# A nanobody at a serine and its neighbouring helix on HPr

On the surface of HPr, a bacterial phosphocarrier protein, a serine sits just where a loop turns into a helix. Isoleucines follow it along the chain and charged residues lie nearby, so a binder meets polar and greasy surfaces side by side. Here that binder is a nanobody. The structures and effects below come from a computational model, so they are plausible predictions that no experiment has checked.

The target sequence: MAYSDKDISKDAVIVNELGLHARSAAKIAEVARHAKSNVWIIKGSEKVDAKSIIDMLTLGCTKGSNITIKIDCQPDIEVLDRIVRLVESGFGE

The starting nanobody: QLQLVESGGGLVQAGGSMRLSCAASRNVDFPERGWHRQAPGKQRELVAKIIGETIYYADSVKGRFTISRDNTKNTVYLQMNSLKVEDTAVYYCAAFSLDLMKLYWGQGTQVTVSS

Modelled complex:
């Protein structure tokens, strides 16, 4: 079933030295798993499933990368905000 | 040294079927496994994946392809039915290990679908 055009997204910058690597991708995936619908990480024209560690590792986000975190439905806003906070905190690294 | 080895590719007529296998050389837990493909001149794209007990398919293969696994053989399969010329690509398996914190890729196996 298609969602309306009321997608919600927020931008963030990768700030930790290792970027979006195995441990940081695993942290995002754990939070994203709580979402009721899809959660996306977007870098430039590439869009990947934030529930998938493999997908996120293929995206190639290094320190300084600009990414967008996007949810497909508004009830997942808490998940979006948690992921943004993870990114902005440098994944606790 | 842990390796993923794909097999089962080859030449098949459009409308045909083919099964790919991807065996891991060691018994390591892989919470996430999947198949990707890359056609000539195109970017690698997701085909199917298993995350825990959940299975996902790309829209282009839904209803035609089935991913499955046999943990006793450390093997994941991709059953491809109703093949189209557009399915022609090198197929790669991927697996992520939380214990090793590492992503593994297979060497790839060619699938060629002729009209």
């Amino acid at each position: 079933m298609a969602y309306s055009d009321k997608d919600i997204s927020k931008d963030a910058v990768i700030v930790n030295e290792l970027g979006l690597h195995a441990r940081s991708a695993a942290k995002i995936a754990e939070v994203a798993r709580h979402a009721k619908s899809n959660v996306w990480i977007i870098k430039g024209s590439e869009k990947v499933d934030a529930k998938s560690i493999i997908d996120m590792l293929t995206l190639g986000c290094t320190k300084g990368s600009n990414i967008t975190i996007k949810i497909d439905c508004q009830p997942d806003i808490e998940v979006l905000d948690r992921i943004v906070r993870l990114v902005e905190s440098g994944f606790g690294e | 040294q842990l390796q993923l080895v794909e097999s089962g590719g080859g030449l098949v007529q459009a409308g045909g079927s083919m099964r790919l296998s991807c065996a891991a050389s060691r018994n390591v837990d892989f919470p996430e496994r999947g198949w990707h493909r890359q056609a000539p001149g195109k970017q690698r794209e997701l085909v199917a994946k298993i995350i825990g007990e959940t299975i996902y398919y790309a829209d282009s293969v839904k209803g035609r392809f089935t991913i499955s696994r046999d943990n006793t053989k450390n093997t994941v399969y991709l059953q491809m039915n109703s093949l189209k010329v557009e399915d022609t690509a090198v197929y790669y398996c991927a697996a992520f290990s939380l214990d090793l914190m590492k992503l593994y890729w297979g060497q790839g196996t060619q699938v060629t679908v002729s009209s």

Residues are numbered sequentially along each chain, without an antibody numbering scheme. The serine is HPr's Ser52, and the helix after it carries Ile53, Ile54, Asp55, Leu57 and Thr58. Asp49 and Lys51 come just before it, while another helix contributes Ala22 and Arg23. The nanobody meets this site mainly through its binding loops, CDR1, CDR2 and CDR3. Each mutant is made from the best design so far, the incumbent, and compared with it.

## The loops over Ser52 and the helix

What happens with I51L + F96V, which alters the CDR2 isoleucine resting on HPr's Ser52 and the CDR3 phenylalanine covering HPr's Ala22, Ile53, Ile54 and Leu57? The pair is predicted to be severely damaging. The model can no longer place the nanobody reliably. Valine is probably too short to span the surface the ring covers, although the reshaped side chain at position 51 may share the blame.

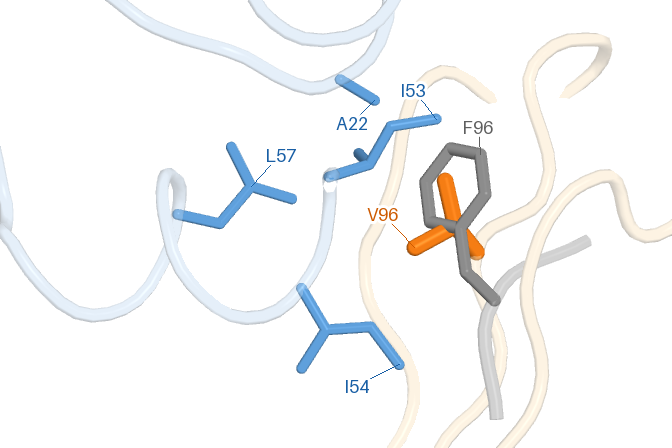
F96V is shown beside HPr's Ala22, Ile53, Ile54 and Leu57, with the old side chain gray, the new one orange and target residues blue. The close-ups each come from a single predicted structure, whose polar contacts are dashed; the description keeps to bonds found in a majority of the models.

How does E32R + F96K fare, replacing that same phenylalanine along with CDR1's Glu32, which hydrogen-bonds to HPr's Ser52 and the backbone of Ile53 and Ile54? It is predicted to weaken binding greatly, and no convincing arrangement of the complex emerges. The glutamate lies near HPr's like-charged Asp55, but any relief from reversing its charge seems outweighed by lost hydrogen bonds, a lysine on a hydrophobic patch, or both.

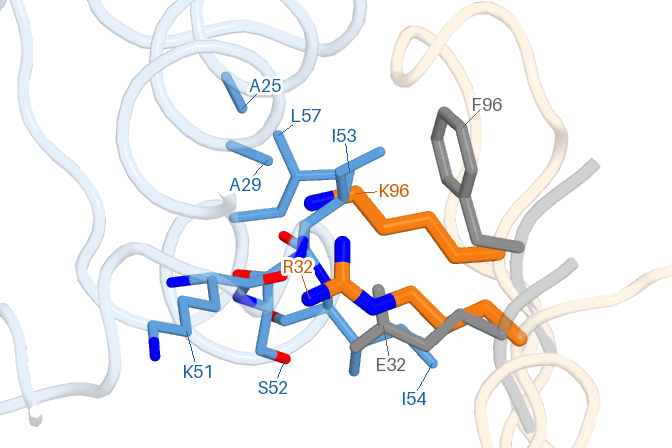
E32R + F96K is laid onto the earlier design's pose, near HPr's Ser52, Ile53, Ile54 and Leu57.

## CDR3 and CDR1 along the helix

What does L103A do to the CDR3 contact between the nanobody's Leu103 and HPr's Ile54 and Leu57? The substitution is predicted to be advantageous, and this mutant becomes the incumbent. Ala103 only grazes Leu57, while the framework's Trp105, already against HPr's Thr58, now also meets Ile54. Trimming the leucine may give the larger tryptophan room to settle against the helix.

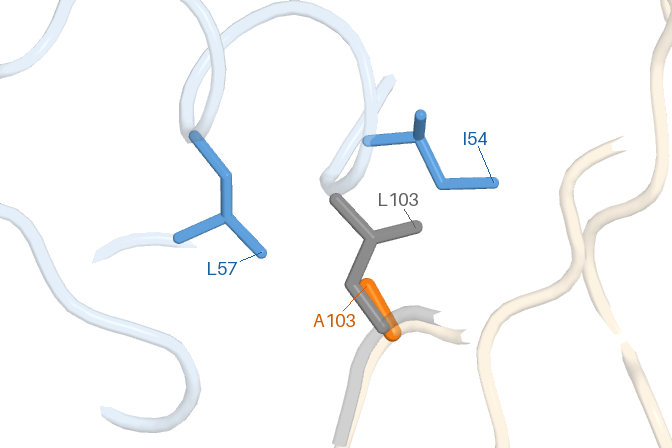
L103A appears with HPr's Ile54 and Leu57.

And P31N, at a CDR1 proline with no lasting contact with the target? This is predicted to strengthen binding, so it is carried forward with L103A. Asn31 brushes HPr's Ile53, which is little to explain the gain. Proline restricts the backbone, and removing it may help the neighbouring Glu32 sit comfortably.

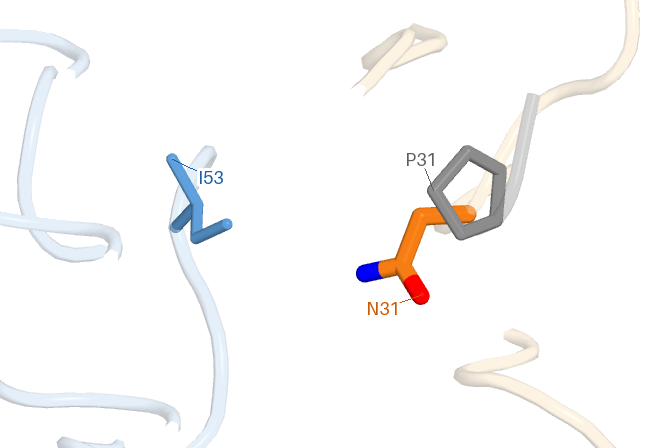
P31N is drawn next to HPr's Ile53.

## CDR2 and the stretch before the helix

What follows from I51F + Y56N, where the nanobody's Ile51 lies against HPr's Ser52 and its Tyr56 skims HPr's Asp49 and Lys51? The combination is predicted to be highly damaging. Phe51 lies against Lys51 instead of the serine, and Asn56 keeps only a faint contact with Asp49. The ring may fit poorly beside Ser52, but this mutant cannot separate the substitutions.

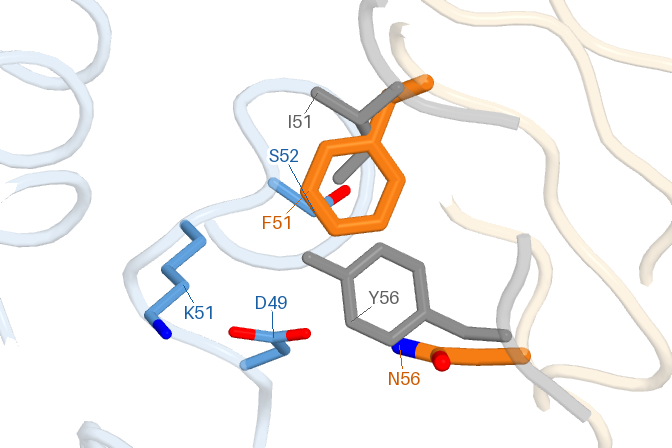
I51F + Y56N is shown with HPr's Asp49, Lys51 and Ser52.

How about I51Q + E53G, which makes that same isoleucine polar and removes a CDR2 glutamate that has no regular partner on HPr? It is predicted to weaken binding sharply. Gln51 still meets Ser52 and adds a hydrogen bond to the backbone of HPr's Lys51. Elsewhere, the nanobody's Gln43 reaches HPr's Glu46, and its Lys49 leaves Ser52. The new hydrogen bond may not repay the cost of taking an amide out of water, or glycine may loosen the loop.

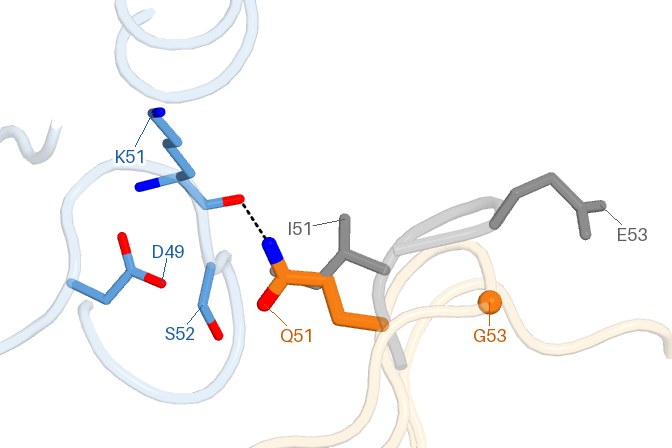
I51Q + E53G appears alongside HPr's Asp49, Lys51 and Ser52.

## In and around CDR1

What does E32R do alone, replacing the glutamate that hydrogen-bonds to HPr's Ser52 and the backbone of Ile53 and Ile54? It is predicted to be severely damaging even with the nanobody's Phe96 intact. The model finds no dependable way to seat the binder. The first turn of a helix exposes backbone NH groups, which a carboxylate can cap by accepting hydrogen bonds. Arginine's side chain is a positively charged donor and presumably cannot take over that job.

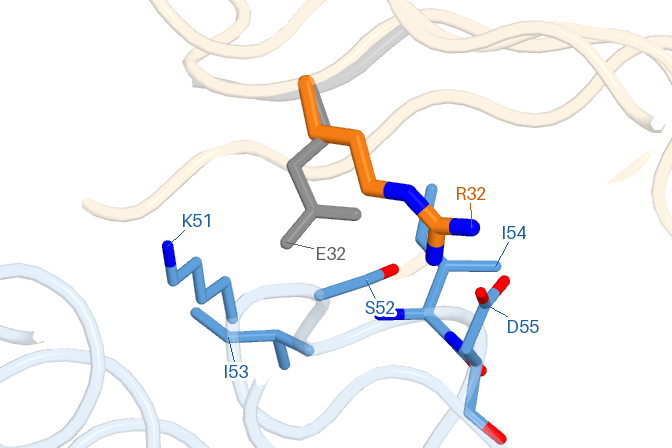
E32R is overlaid on the earlier design's pose, with HPr's Lys51 through Asp55.

Next door, what comes of R33K, at a nanobody arginine that makes no persistent contact with HPr? The swap is predicted to be tolerated, with essentially no change, and the incumbent keeps its arginine. Lysine does not engage the target either. Preserving the charge at a position outside the contact surface probably leaves little to disturb.

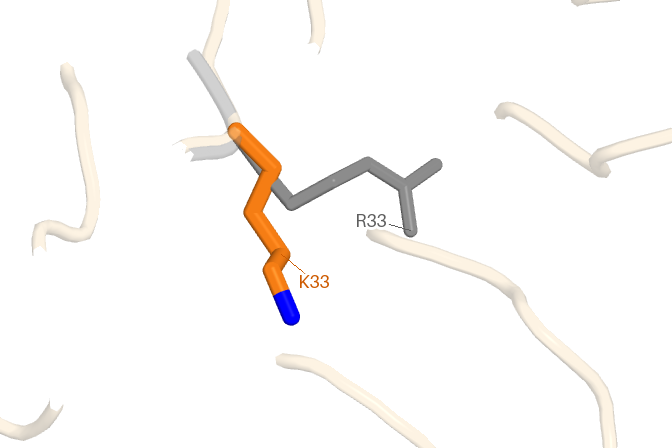
R33K is shown with no target residue near enough to draw.

## Around Ile53 and Ile54

What is the effect of N31W + A94E, given that the nanobody's Asn31 just brushes HPr's Ile53 and its Ala94, in CDR3, sits against Ile54? Together they are predicted to weaken binding drastically, leaving the nanobody without a trustworthy position. A glutamate pressed against isoleucine would bring both bulk and a poorly solvated charge. That is a plausible cause, though the large tryptophan could also disrupt CDR1.

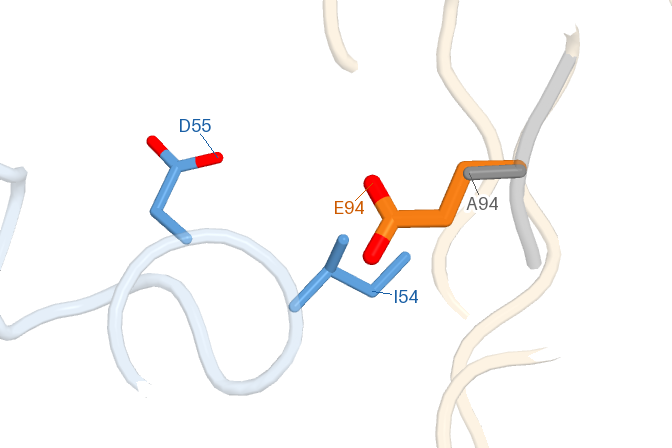
A94E is placed on the earlier design's pose beside HPr's Ile54 and Asp55.

What if A94W + F96I redistributes bulk in CDR3, enlarging the alanine on HPr's Ile54 and shrinking the phenylalanine across Ala22, Ile53, Ile54 and Leu57? This is predicted to be very damaging. Trp94 still meets Ile54, but Ile96 retains just the isoleucines, and the nanobody shifts. Its His36 gains a hydrogen bond to HPr's Asp55, and its Leu98 reaches Ala22 and Ala26. Meanwhile, its Glu32 loses hydrogen bonds to Ser52 and the Ile53 backbone. The new contacts apparently cannot make up for a disturbed helix cap and the missing ring at position 96.

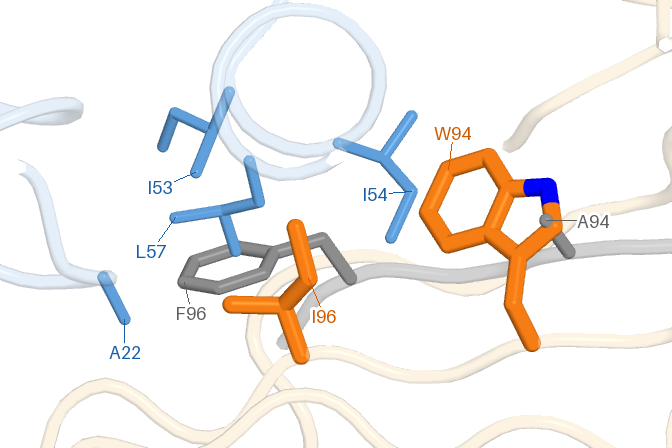
A94W + F96I is drawn with HPr's Ala22, Ile53, Ile54 and Leu57.

## The rim of the interface

Where does Y56T + D99R lead, changing the CDR2 tyrosine that skims HPr's Asp49 and Lys51 and a CDR3 aspartate with no stable target contact? The pair is predicted to be advantageous, and both substitutions join the incumbent. Neither new residue holds a contact with HPr, so direct interactions do not explain the gain. A more positive nanobody might suit the site's acidic residues, but neither substitution can be credited alone.

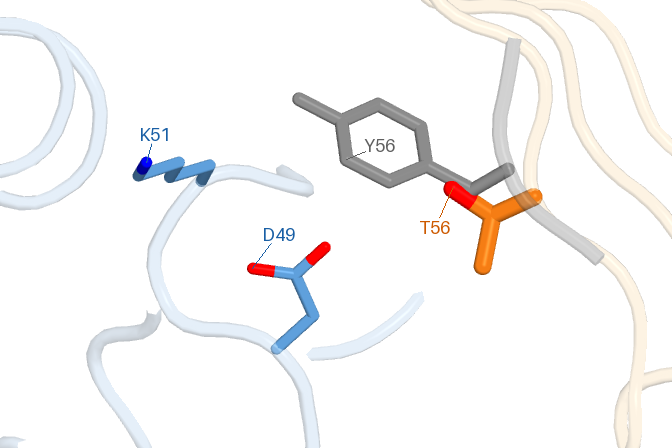
Y56T is shown near HPr's Asp49 and Lys51.

Does M101L make a difference where CDR3's methionine leans on HPr's Ala22 and Arg23? Leucine is predicted to be tolerated, with no clear gain or loss, so Met101 stays. The leucine touches the same residues, suggesting that either medium-sized hydrophobic side chain can cover this edge.

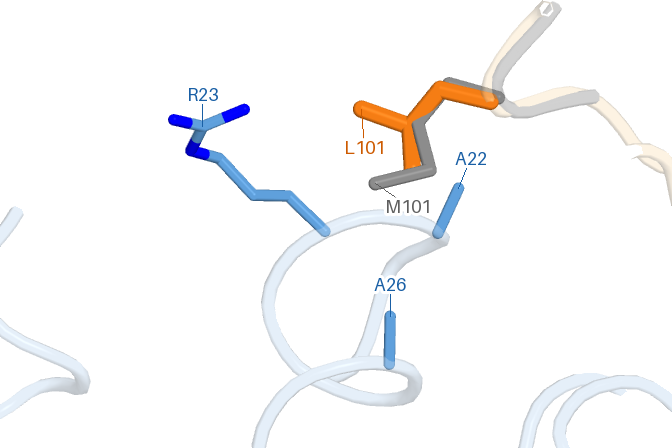
M101L appears with HPr's Ala22, Arg23 and Ala26.

## The residues surrounding Ser52

What happens when K49Y replaces the CDR2 lysine that forms salt bridges with HPr's Asp49 and Asp55 and rests against Ser52? The substitution is predicted to weaken binding greatly. Tyr49 hydrogen-bonds to Asp49 and still touches Ser52, but the salt bridges are gone and the nanobody moves. Its Glu32 no longer fits closely against Ile53, and its Ile51 comes off Ser52. A neutral ring seems a poor substitute for a flexible, positive side chain between the aspartates.

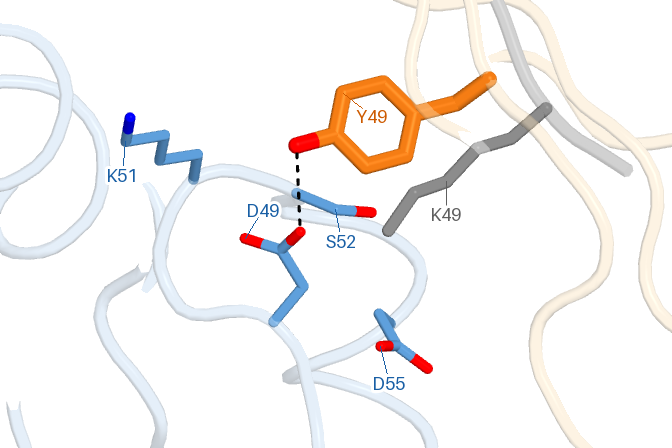
K49Y is shown among HPr's Asp49, Lys51, Ser52 and Asp55.

How does the complex respond to E32L + A103D, which changes the glutamate bonded to HPr's Ser52 and helix backbone, plus the alanine grazing Leu57? This mutant is predicted to be severely damaging, and its placement on HPr becomes uncertain. Leucine's side chain cannot accept hydrogen bonds, while aspartate brings a charge close to a hydrophobic surface. Either mismatch could account for the result.

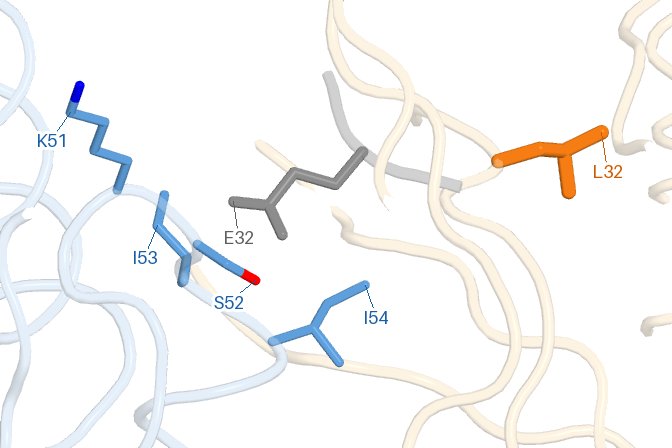
E32L is superimposed on the earlier design's pose, with HPr's Lys51, Ser52, Ile53 and Ile54.

What about I51W, a lone substitution of the CDR2 isoleucine against HPr's Ser52? Tryptophan is predicted to weaken binding by a wide margin. It contacts HPr's Arg33 and Ile53 in place of the serine. The nanobody's Gln43 gains a contact with HPr's Glu46, while its Phe96 loses Leu57. The large ring probably cannot fit where isoleucine does. Size cannot be the whole story for the earlier leucine and glutamine mutants, though each of those carries another substitution.

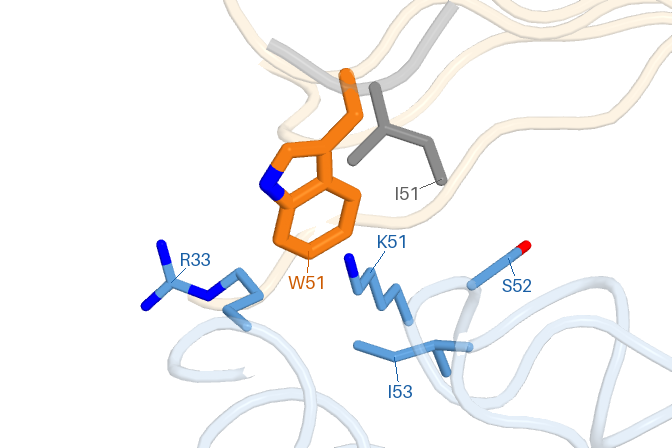
I51W is drawn with HPr's Arg33, Lys51, Ser52 and Ile53.

What does N31P do, restoring CDR1's original proline in place of an asparagine that by now has no consistent contact with HPr? The reversal is predicted to be damaging, though less so than I51W, and Asn31 stays. Proline makes no lasting contact either, but the nanobody's Phe96 loses touch with HPr's Leu57. Taken with P31N, this suggests that position 31 acts indirectly, perhaps through loop shape.

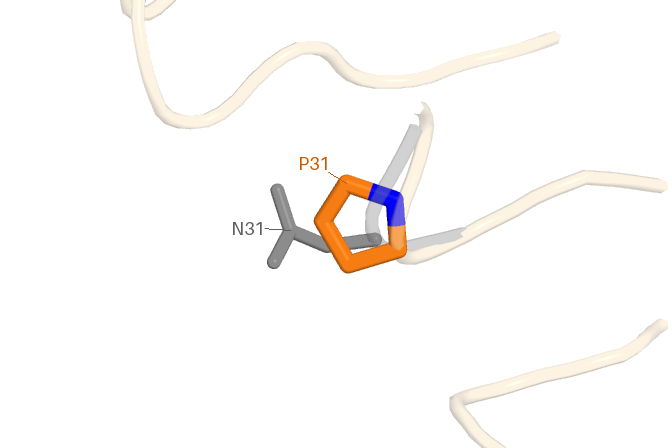
N31P is shown without target residues, as none lies close enough.

## The whole interface

The best design carries P31N + Y56T + D99R + L103A, which together are predicted to strengthen binding greatly over the starting nanobody. Its interface is modelled with confidence.

Its sequence: QLQLVESGGGLVQAGGSMRLSCAASRNVDFNERGWHRQAPGKQRELVAKIIGETITYADSVKGRFTISRDNTKNTVYLQMNSLKVEDTAVYYCAAFSLRLMKAYWGQGTQVTVSS

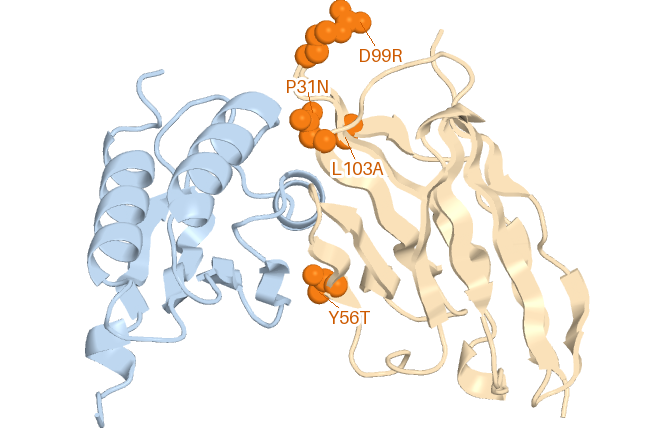
The final complex shows HPr in pale blue and the nanobody in pale orange, with side chains that differ from the start as orange spheres.

## What this face of HPr wants

The predictions favor an acidic side chain at the start of the helix. The nanobody's Glu32 supplies it, accepting hydrogen bonds from HPr's Ser52 and the backbone of Ile53 and Ile54. Beside it, they favor a positive Lys49 bridging HPr's Asp49 and Asp55, and a compact, branched Ile51 against the serine.

The remaining surface calls for hydrophobic cover. The nanobody's small Ala94 sits on HPr's Ile54, and its aromatic Phe96 spans Ala22, Ile53, Ile54 and Leu57, although both positions are only ever changed in pairs of substitutions. Methionine or leucine serves at binder position 101. Alanine is preferred to leucine at 103, apparently letting Trp105 cover HPr's Ile54 as well as Thr58. Away from the direct contacts, the predictions favor asparagine over proline at binder position 31, and Thr56 with Arg99 as a pair.

They argue against reversing the charge at binder position 32, trading the lysine at 49 for a neutral ring, or putting a bulky aromatic at 51. Less directly, they also discourage placing charges against the helix's hydrophobic face. Extra contacts appear to be worth little when they come at the expense of the arrangement around HPr's Ser52.